# Changing a minibinder against a Bacteroidota toxin

The target is a toxin from Bacteroidota.

Target sequence: MAKVILRQEAIDDLNDIWDYTFEKWSEKQADRYYLTLKFACMQIGENPELGKQYDGINSNLLGLRTGKHIIFYQQIAEDEIEIIRILHERMDLKNRIDE

Starting binder sequence: MKRYTLTLTDDTASFFHAAIHGGRGNILHITLEFPDDPDSDAFTAIFDFDTEEGREAAEEAVERARARRQ

The two are predicted to dock like this:
Amino acid sequence: MAKVILRQEAIDDLNDIWDYTFEKWSEKQADRYYLTLKFACMQIGENPELGKQYDGINSNLLGLRTGKHIIFYQQIAEDEIEIIRILHERMDLKNRIDE
Amino acid sequence: MKRYTLTLTDDTASFFHAAIHGGRGNILHITLEFPDDPDSDAFTAIFDFDTEEGREAAEEAVERARARRQ
Repeated sequence: MAKVILRQEAIDDLNDIWDYTFEKWSEKQADRYYLTLKFACMQIGENPELGKQYDGINSNLLGLRTGKHIIFYQQIAEDEIEIIRILHERMDLKNRIDE
Repeated sequence: MKRYTLTLTDDTASFFHAAIHGGRGNILHITLEFPDDPDSDAFTAIFDFDTEEGREAAEEAVERARARRQ
């Protein structure tokens, strides 16, 4: 059983994405995109090697592209993944993620 | 820690969003647990809140979403 932990900043990112999609398109499309992001989190939990490395930002930081967003995550234990941020691909990723 | 646990499928994923939106601003973290069965769309979401009010708001939002589905 894989565990995927969304930290507070990633939860806030999810809410922002849903709000934007709802305003732009519809509740139905916002829910649908939300499910796409949930599925990506599941895939990361099952196979953490799916994302590419973003070593220039943080060591051990991985990112999986889903739609127009990148899900940034780190493996924190053998069966535990922490979702750090979910950012739009056009954002300044380094500044948004820097410790 | 104020905890709320949902077991969900893709058919009830709107309850997951309802909980996140209802508890907005009060969620410390969410733990998602996925079964090892690749044919299953089930998952468990465990919400930890910093306030009881946040947990209650999330629960009320889910109850509203459940009522809409019936």

Every structure and every shift in binding described here is a computational prediction, unconfirmed by measurement.

## Trial 1: E33W

After E33W, the predicted affinity for the target is lower than that of the template, the best design so far, which here is the starting binder. Binder E33, on strand 2, rests against target M1 and K3, and tryptophan reaches the same pair. Elsewhere, binder D10 loses its salt bridge to target K38, and binder A13 and I30 part from target L35 and L6, respectively. The bulky ring may unsettle the fit without finding a new partner, and the change is dropped.

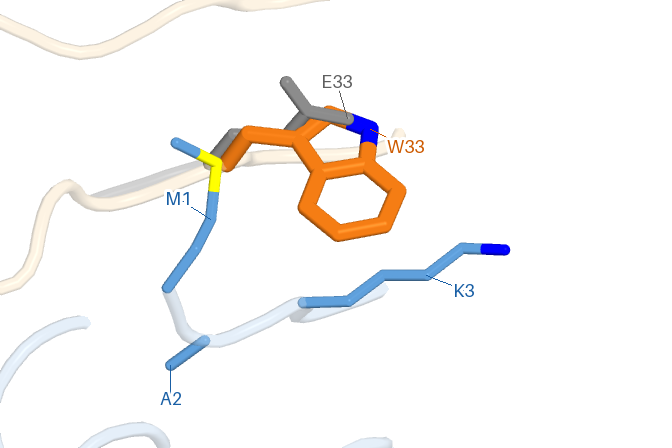
E33W is shown with the old side chain in gray, the new one in orange and target M1, A2 and K3 in blue. Throughout, dashed lines are the polar contacts of just the one model drawn; the description keeps to bonds found in a majority of the models.

## Trial 2: F34V

For this binder, F34V is predicted to hinder binding. Binder F34, in the loop after strand 2, lies against a hydrophobic patch formed by target V4, C41 and M42. Valine keeps the backbone hydrogen bond to target A2 and the contact with M42, but trades V4 and C41 for packing against A2 and E46. It is probably too short to span the patch, and F34 stays.

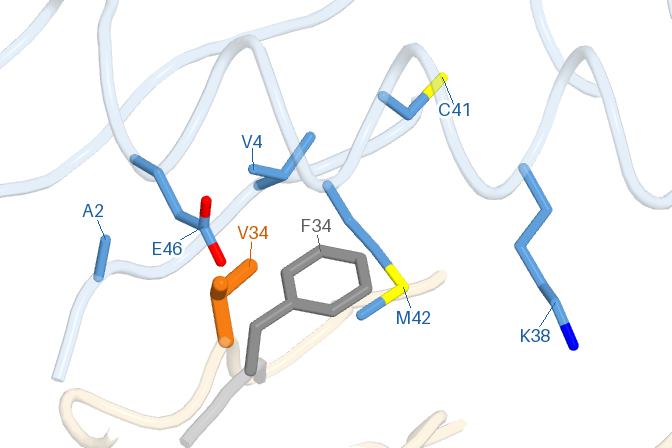
F34V is shown with target A2, V4, K38, C41, M42 and E46.

## Trial 3: G23A

For the binder carrying G23A, the modelled association with the target is favored over the template. Position 23, in helix 1, has no lasting target contact before or after. Alanine generally stabilizes a helix better than glycine does, so the benefit may be indirect. Binder I20 now meets target N15, binder H29 meets target I5, and binder E33 leaves target M1 while forming a salt bridge with target K3. G23A enters the template.

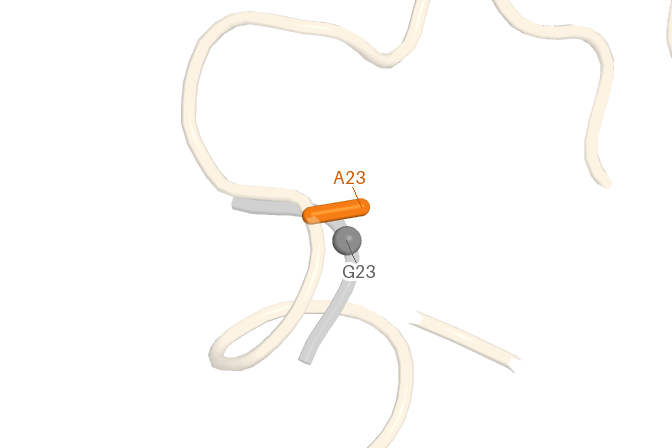
G23A is shown with no target residue near enough to draw.

## Trial 4: S14W/F34L/F43M

After S14W/F34L/F43M, the computed affinity is much lower. In binder helix 1, W14 firms up a marginal contact with target D31, and on strand 3, M43 keeps target K38 and adds M42. However, binder F34 covers target M1, V4, K38, C41 and M42 in this template, and leucine retains only M42 of these, shifting toward A2 and G45. That loss is a plausible cause, though the three changes cannot be separated. None is kept.

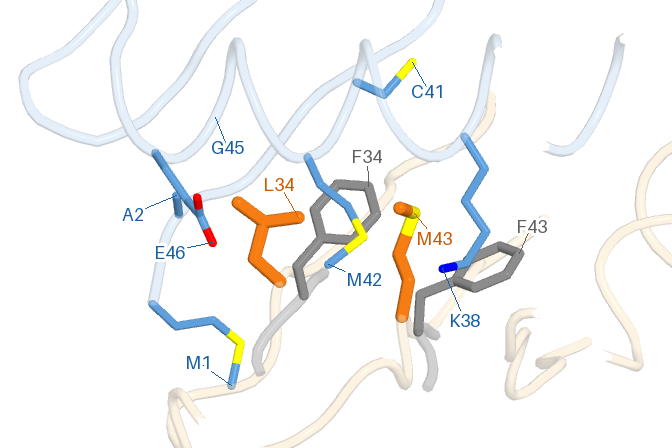
F34L and F43M are shown with target M1, A2, K38, C41, M42, G45 and E46.

## Trial 5: E33W

For this binder, which now contains G23A, E33W is again predicted to hinder binding. Tryptophan lies against target M1 and K3 but cannot form glutamate's salt bridge with K3. New hydrogen bonds appear elsewhere, while binder H29, L32 and F34 lose target I5, C41 and M1, respectively. Since trial 1 has no such bridge to lose, poorly accommodated bulk is the explanation that better suits both results. E33 stays.

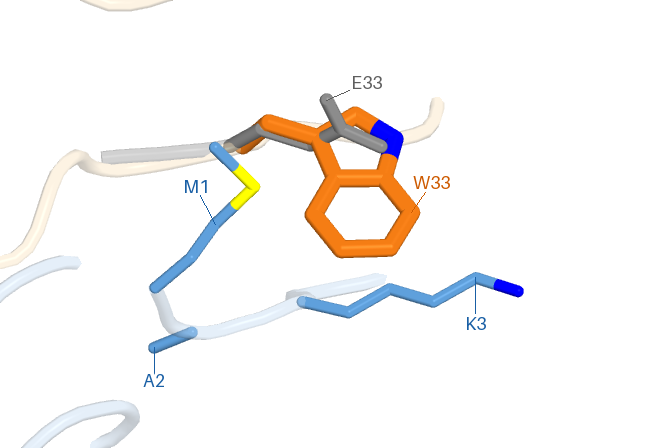
E33W is shown beside target M1, A2 and K3.

## Trial 6: D10E

For the binder carrying D10E, the predicted association is disfavored relative to the template. Binder D10, in a loop, touches target L35 and forms a salt bridge with target K38. Glutamate has the same charge, yet holds neither contact. Its extra methylene probably puts the carboxylate out of position, suggesting that length matters here as well as charge. D10 stays.

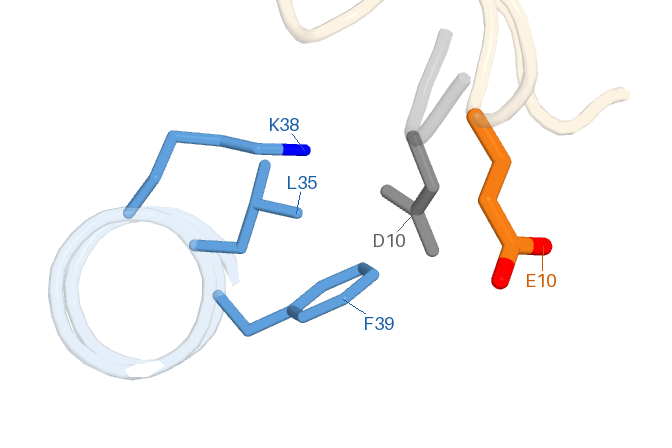
D10E is shown with target L35, K38 and F39.

## Trial 7: L28S/H29L/F34I

After L28S/H29L/F34I, the affinity is predicted to be lower. On binder strand 2, position 28 only grazes the target as either residue, while L29 keeps target I5 and adds R7. Binder I34 holds target C41 and M42 and gains a backbone hydrogen bond to A2, but gives up M1, V4 and K38. Removing the aromatic ring may again be costly, although this trial does not isolate it. The template is unchanged.

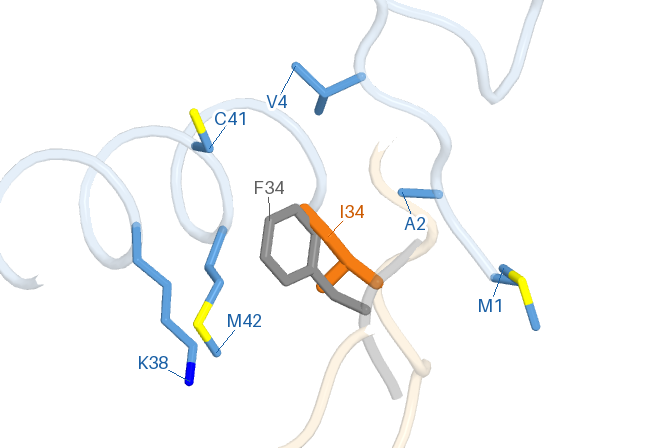
F34I is shown with target M1, A2, V4, K38, C41 and M42.

## Trial 8: D36M

For this binder, D36M is expected to hinder binding. Aspartate and methionine at this loop position both just brush target M1, and nothing else is gained or lost at the interface. The contacts do not explain the result, and the change is dropped.

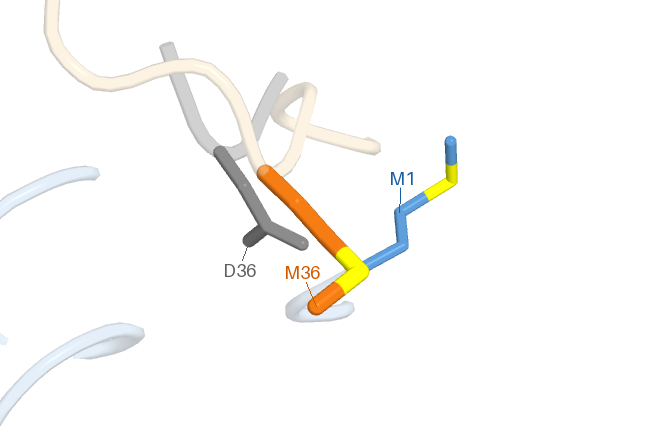
D36M is shown beside target M1.

## Trial 9: H21N/N26H/D36E

For the binder carrying H21N/N26H/D36E, the computed association is favored over the template. In binder helix 1, H21 skims target N15 and D19, whereas asparagine skims only N15. In the binder's loops, position 26 still has no persistent partner, and position 36 remains at the fringe of target M1. Binder I20 loses its packing with target N15. These contacts offer no clear reason for the gain, and no single change can take the credit. All three enter the template.

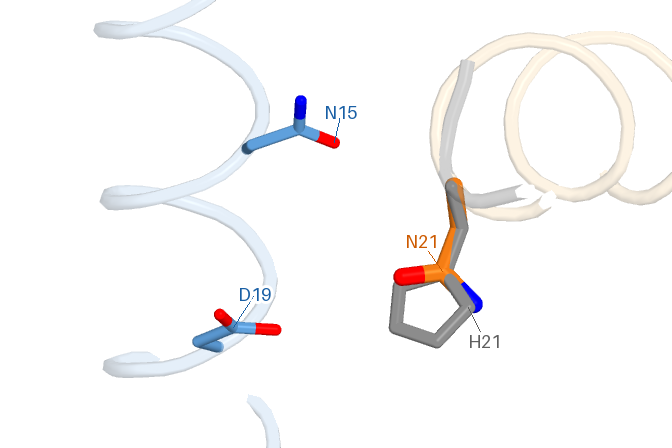
H21N is shown with target N15 and D19.

## Trial 10: F16Y

After F16Y, the modelled affinity is lower. Both rings sit against target Y34 from binder helix 1. Binder I20 gains contact with that same tyrosine, while binder I30 loses target L6. The added hydroxyl may be awkward in a largely nonpolar contact and disturb the neighboring packing. F16 stays.

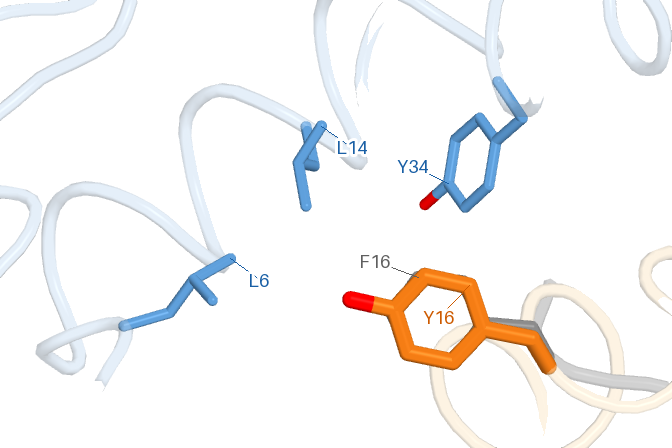
F16Y is shown with target L6, L14 and Y34.

## Trial 11: F34E

For this binder, F34E is predicted to hinder binding severely. Of the target residues under the phenylalanine ring, glutamate keeps only M1, abandoning V4, K38, C41 and M42. It also brings a negative charge close to target E46. Lost hydrophobic packing combined with repulsion would explain why the penalty is larger than for valine in trial 2. The change is dropped.

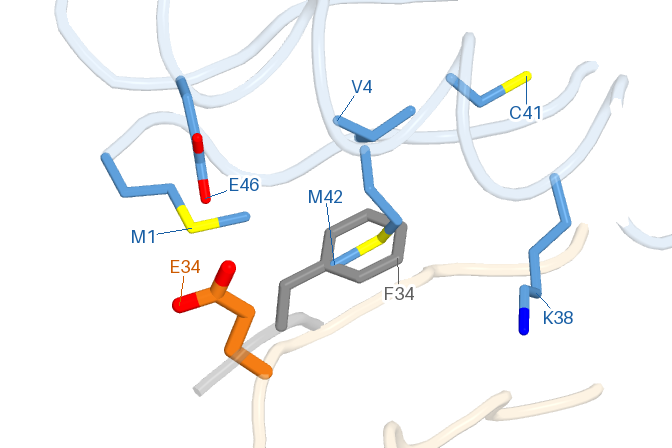
F34E is shown with target M1, V4, K38, C41, M42 and E46.

## Trial 12: H17L

For the binder carrying H17L, the predicted association is strongly disfavored relative to the template. Binder H17, in helix 1, nestles against the target's aromatic W18 and Y34. Leucine keeps target Y34 and picks up D31, but loses W18. A flat, polar ring seems to suit this site better than a branched aliphatic group, so greater hydrophobicity is no substitute for fit. H17 stays.

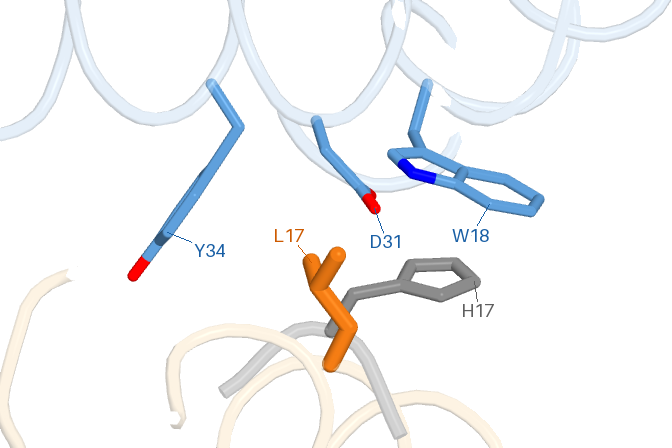
H17L is shown with target W18, D31 and Y34.

## Trial 13: L28Y/F34V/F43Q

After L28Y/F34V/F43Q, the expected affinity is lower. Binder Y28 loses the backbone hydrogen bond that leucine makes with target Q8 in this template. Binder V34 keeps target M42 but otherwise shifts to A2, G45 and E46. Binder Q43 hydrogen-bonds to target K38 and touches M42, while binder D10 loses both target L35 and its salt bridge to K38. Valine alone is unfavorable in trial 2 and probably contributes here, but the other changes' shares are unknown. None is kept.

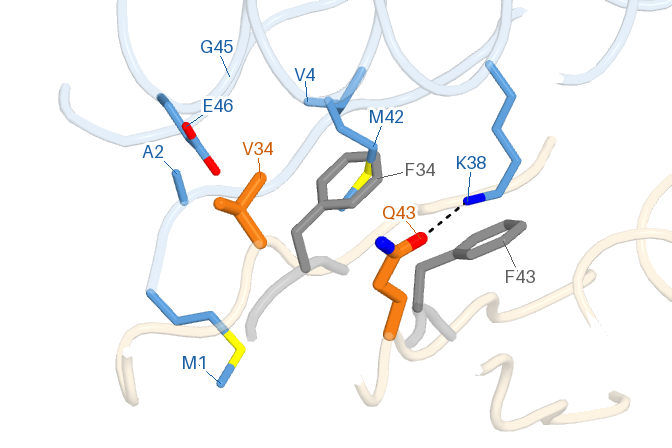
F34V and F43Q are shown with target M1, A2, V4, K38, M42, G45 and E46.

## Trial 14: A19P

For this binder, A19P is computed to hinder binding greatly. Binder A19 sits in helix 1 without a stable target contact. The proline variant cannot be placed reliably on the target, so its contacts are unknown. Proline lacks the backbone NH needed for helical hydrogen bonding and may distort the helix that presents binder F16 and H17. A19 stays.

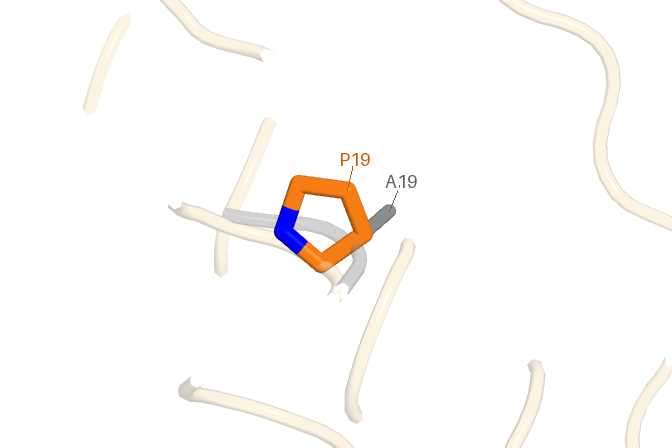
A19P is shown with no target residue close enough to include.

## Trial 15: I20F

For the binder carrying I20F, the modelled association is strongly disfavored relative to the template. Binder I20, in helix 1, lies just within reach of target I11, L14, N15 and Y34. Such loose contact can look like room to grow, but with phenylalanine no dependable bound arrangement emerges. The rigid ring may be too large for the space, though there are no contacts to confirm this. I20 stays.

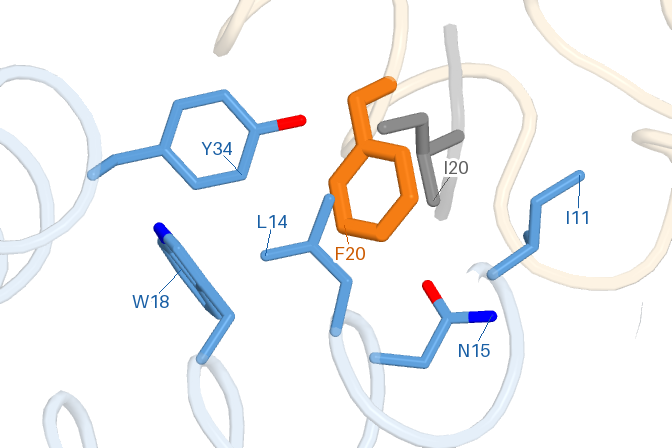
I20F is shown with target I11, L14, N15, W18 and Y34.

## Trial 16: A13I

After A13I, the predicted affinity is higher. Binder A13, in helix 1, reaches only target L35. Isoleucine keeps that contact and extends to target D31 and Y34, with nothing lost elsewhere. The larger nonpolar side chain appears to fill available space along the target helix, next to the tyrosine that binder F16 and H17 already engage. A13I enters the template.

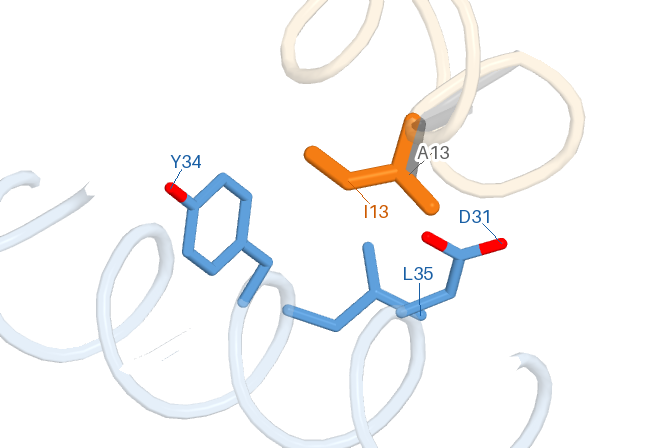
A13I is shown with target D31, Y34 and L35.

## Trial 17: H29R

For this binder, H29R is predicted to be roughly binding-neutral. Histidine and arginine both lean on target I5 from binder strand 2. Arginine's aliphatic stem may replace the ring's packing, while its charge finds no salt bridge. The template keeps H29.

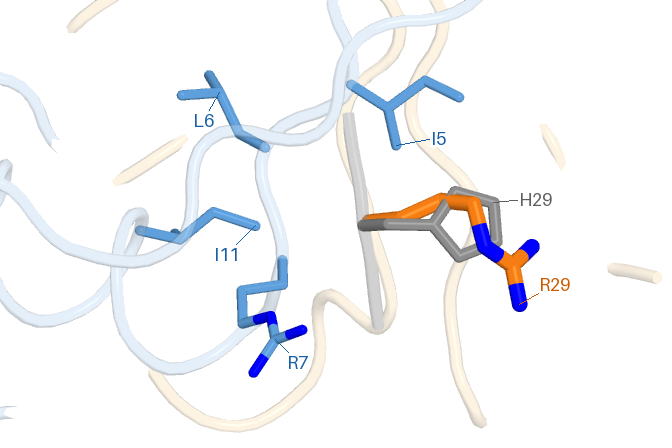
H29R is shown with target I5, L6, R7 and I11.

## Trial 18: P35I

For the binder carrying P35I, the computed association is about on par with the template. Binder P35, in a loop, makes only glancing contact with target M1, and isoleucine has no consistent partner. Binder E36 gains packing against target M1 while binder I13 loses target Y34, shifts that may offset each other. P35 stays.

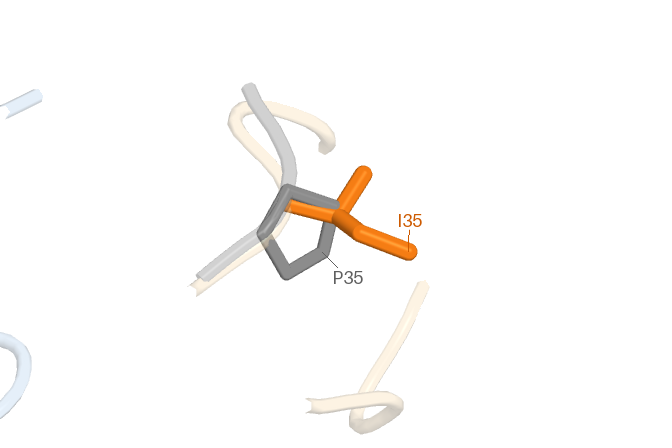
P35I is shown with no target residue within drawing range.

## Trial 19: E36K

After E36K, the predicted affinity is about the same. In this template, binder E36 hydrogen-bonds from its loop to the backbone of target M1, whereas lysine makes no sustained contact. Losing the bond and reversing the charge have little effect, which suggests that this peripheral interaction contributes little. The template keeps E36.

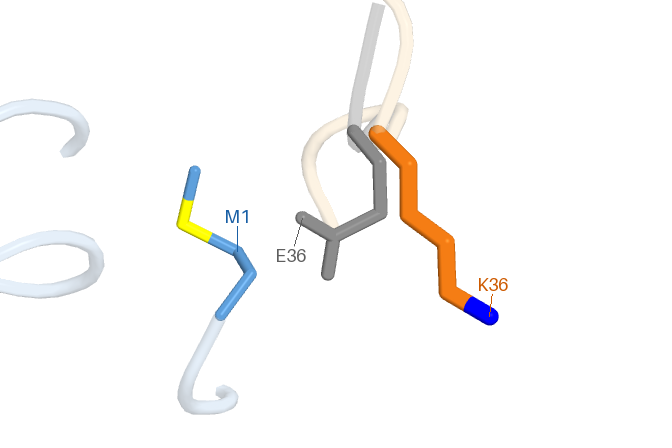
E36K is shown beside target M1.

## The resulting design

The best design overall carries A13I/H21N/G23A/N26H/D36E, collected in trials 3, 9 and 16. It is predicted to bind far better than the starting binder, and its interface is modelled with confidence.

Final binder sequence: MKRYTLTLTDDTISFFHAAINGARGHILHITLEFPEDPDSDAFTAIFDFDTEEGREAAEEAVERARARRQ

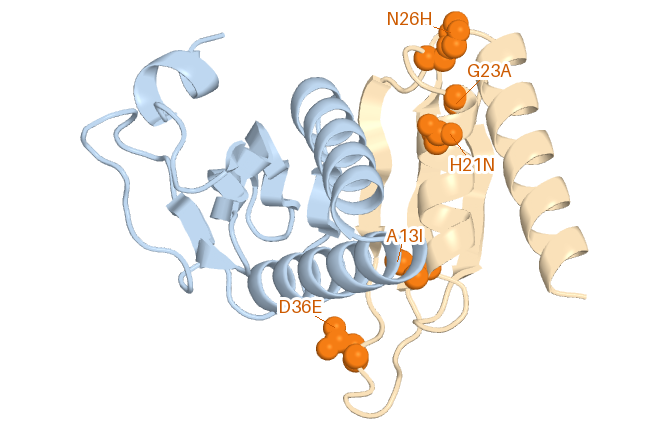
The whole final complex is shown with the target in pale blue, the binder in pale orange and the side chains that differ from the start as orange spheres.

## What this target wants from a binder

The predictions favor a binder that pairs a strand with the target's strand and lays a helix against its helices. Binder L28, I30 and L32 form backbone hydrogen bonds with target Q8, L6 and V4, respectively, while the nonpolar side chains of binder I27, I30 and L32 cover target V4, L6, I11 and C41. Just beyond the strand, phenylalanine is favored at binder position 34, where it spans target M1, V4, K38, C41 and M42. Every design that replaces it fares worse, and an acid there, near target E46, is especially unfavorable.

On binder helix 1, the predictions favor isoleucine at 13, phenylalanine at 16 and histidine at 17, all gathered around target Y34, with the histidine also reaching target W18. A short acid at binder position 10 suits target K38. Binder F43 also rests on that lysine and binder R24 pairs with target D19, although neither is tested alone. Alanine is favored over glycine at binder position 23, perhaps for helix stability, and H21N/N26H/D36E is supported only as a set.

The predictions argue against proline at binder position 19, bulky aromatics at 20 and 33, leucine at 17, an added hydroxyl at 16 and a longer acid at 10. Binder positions 29, 35 and 36 are more permissive, accepting arginine, isoleucine and lysine, respectively, with little predicted effect, although methionine at 36 is disfavored.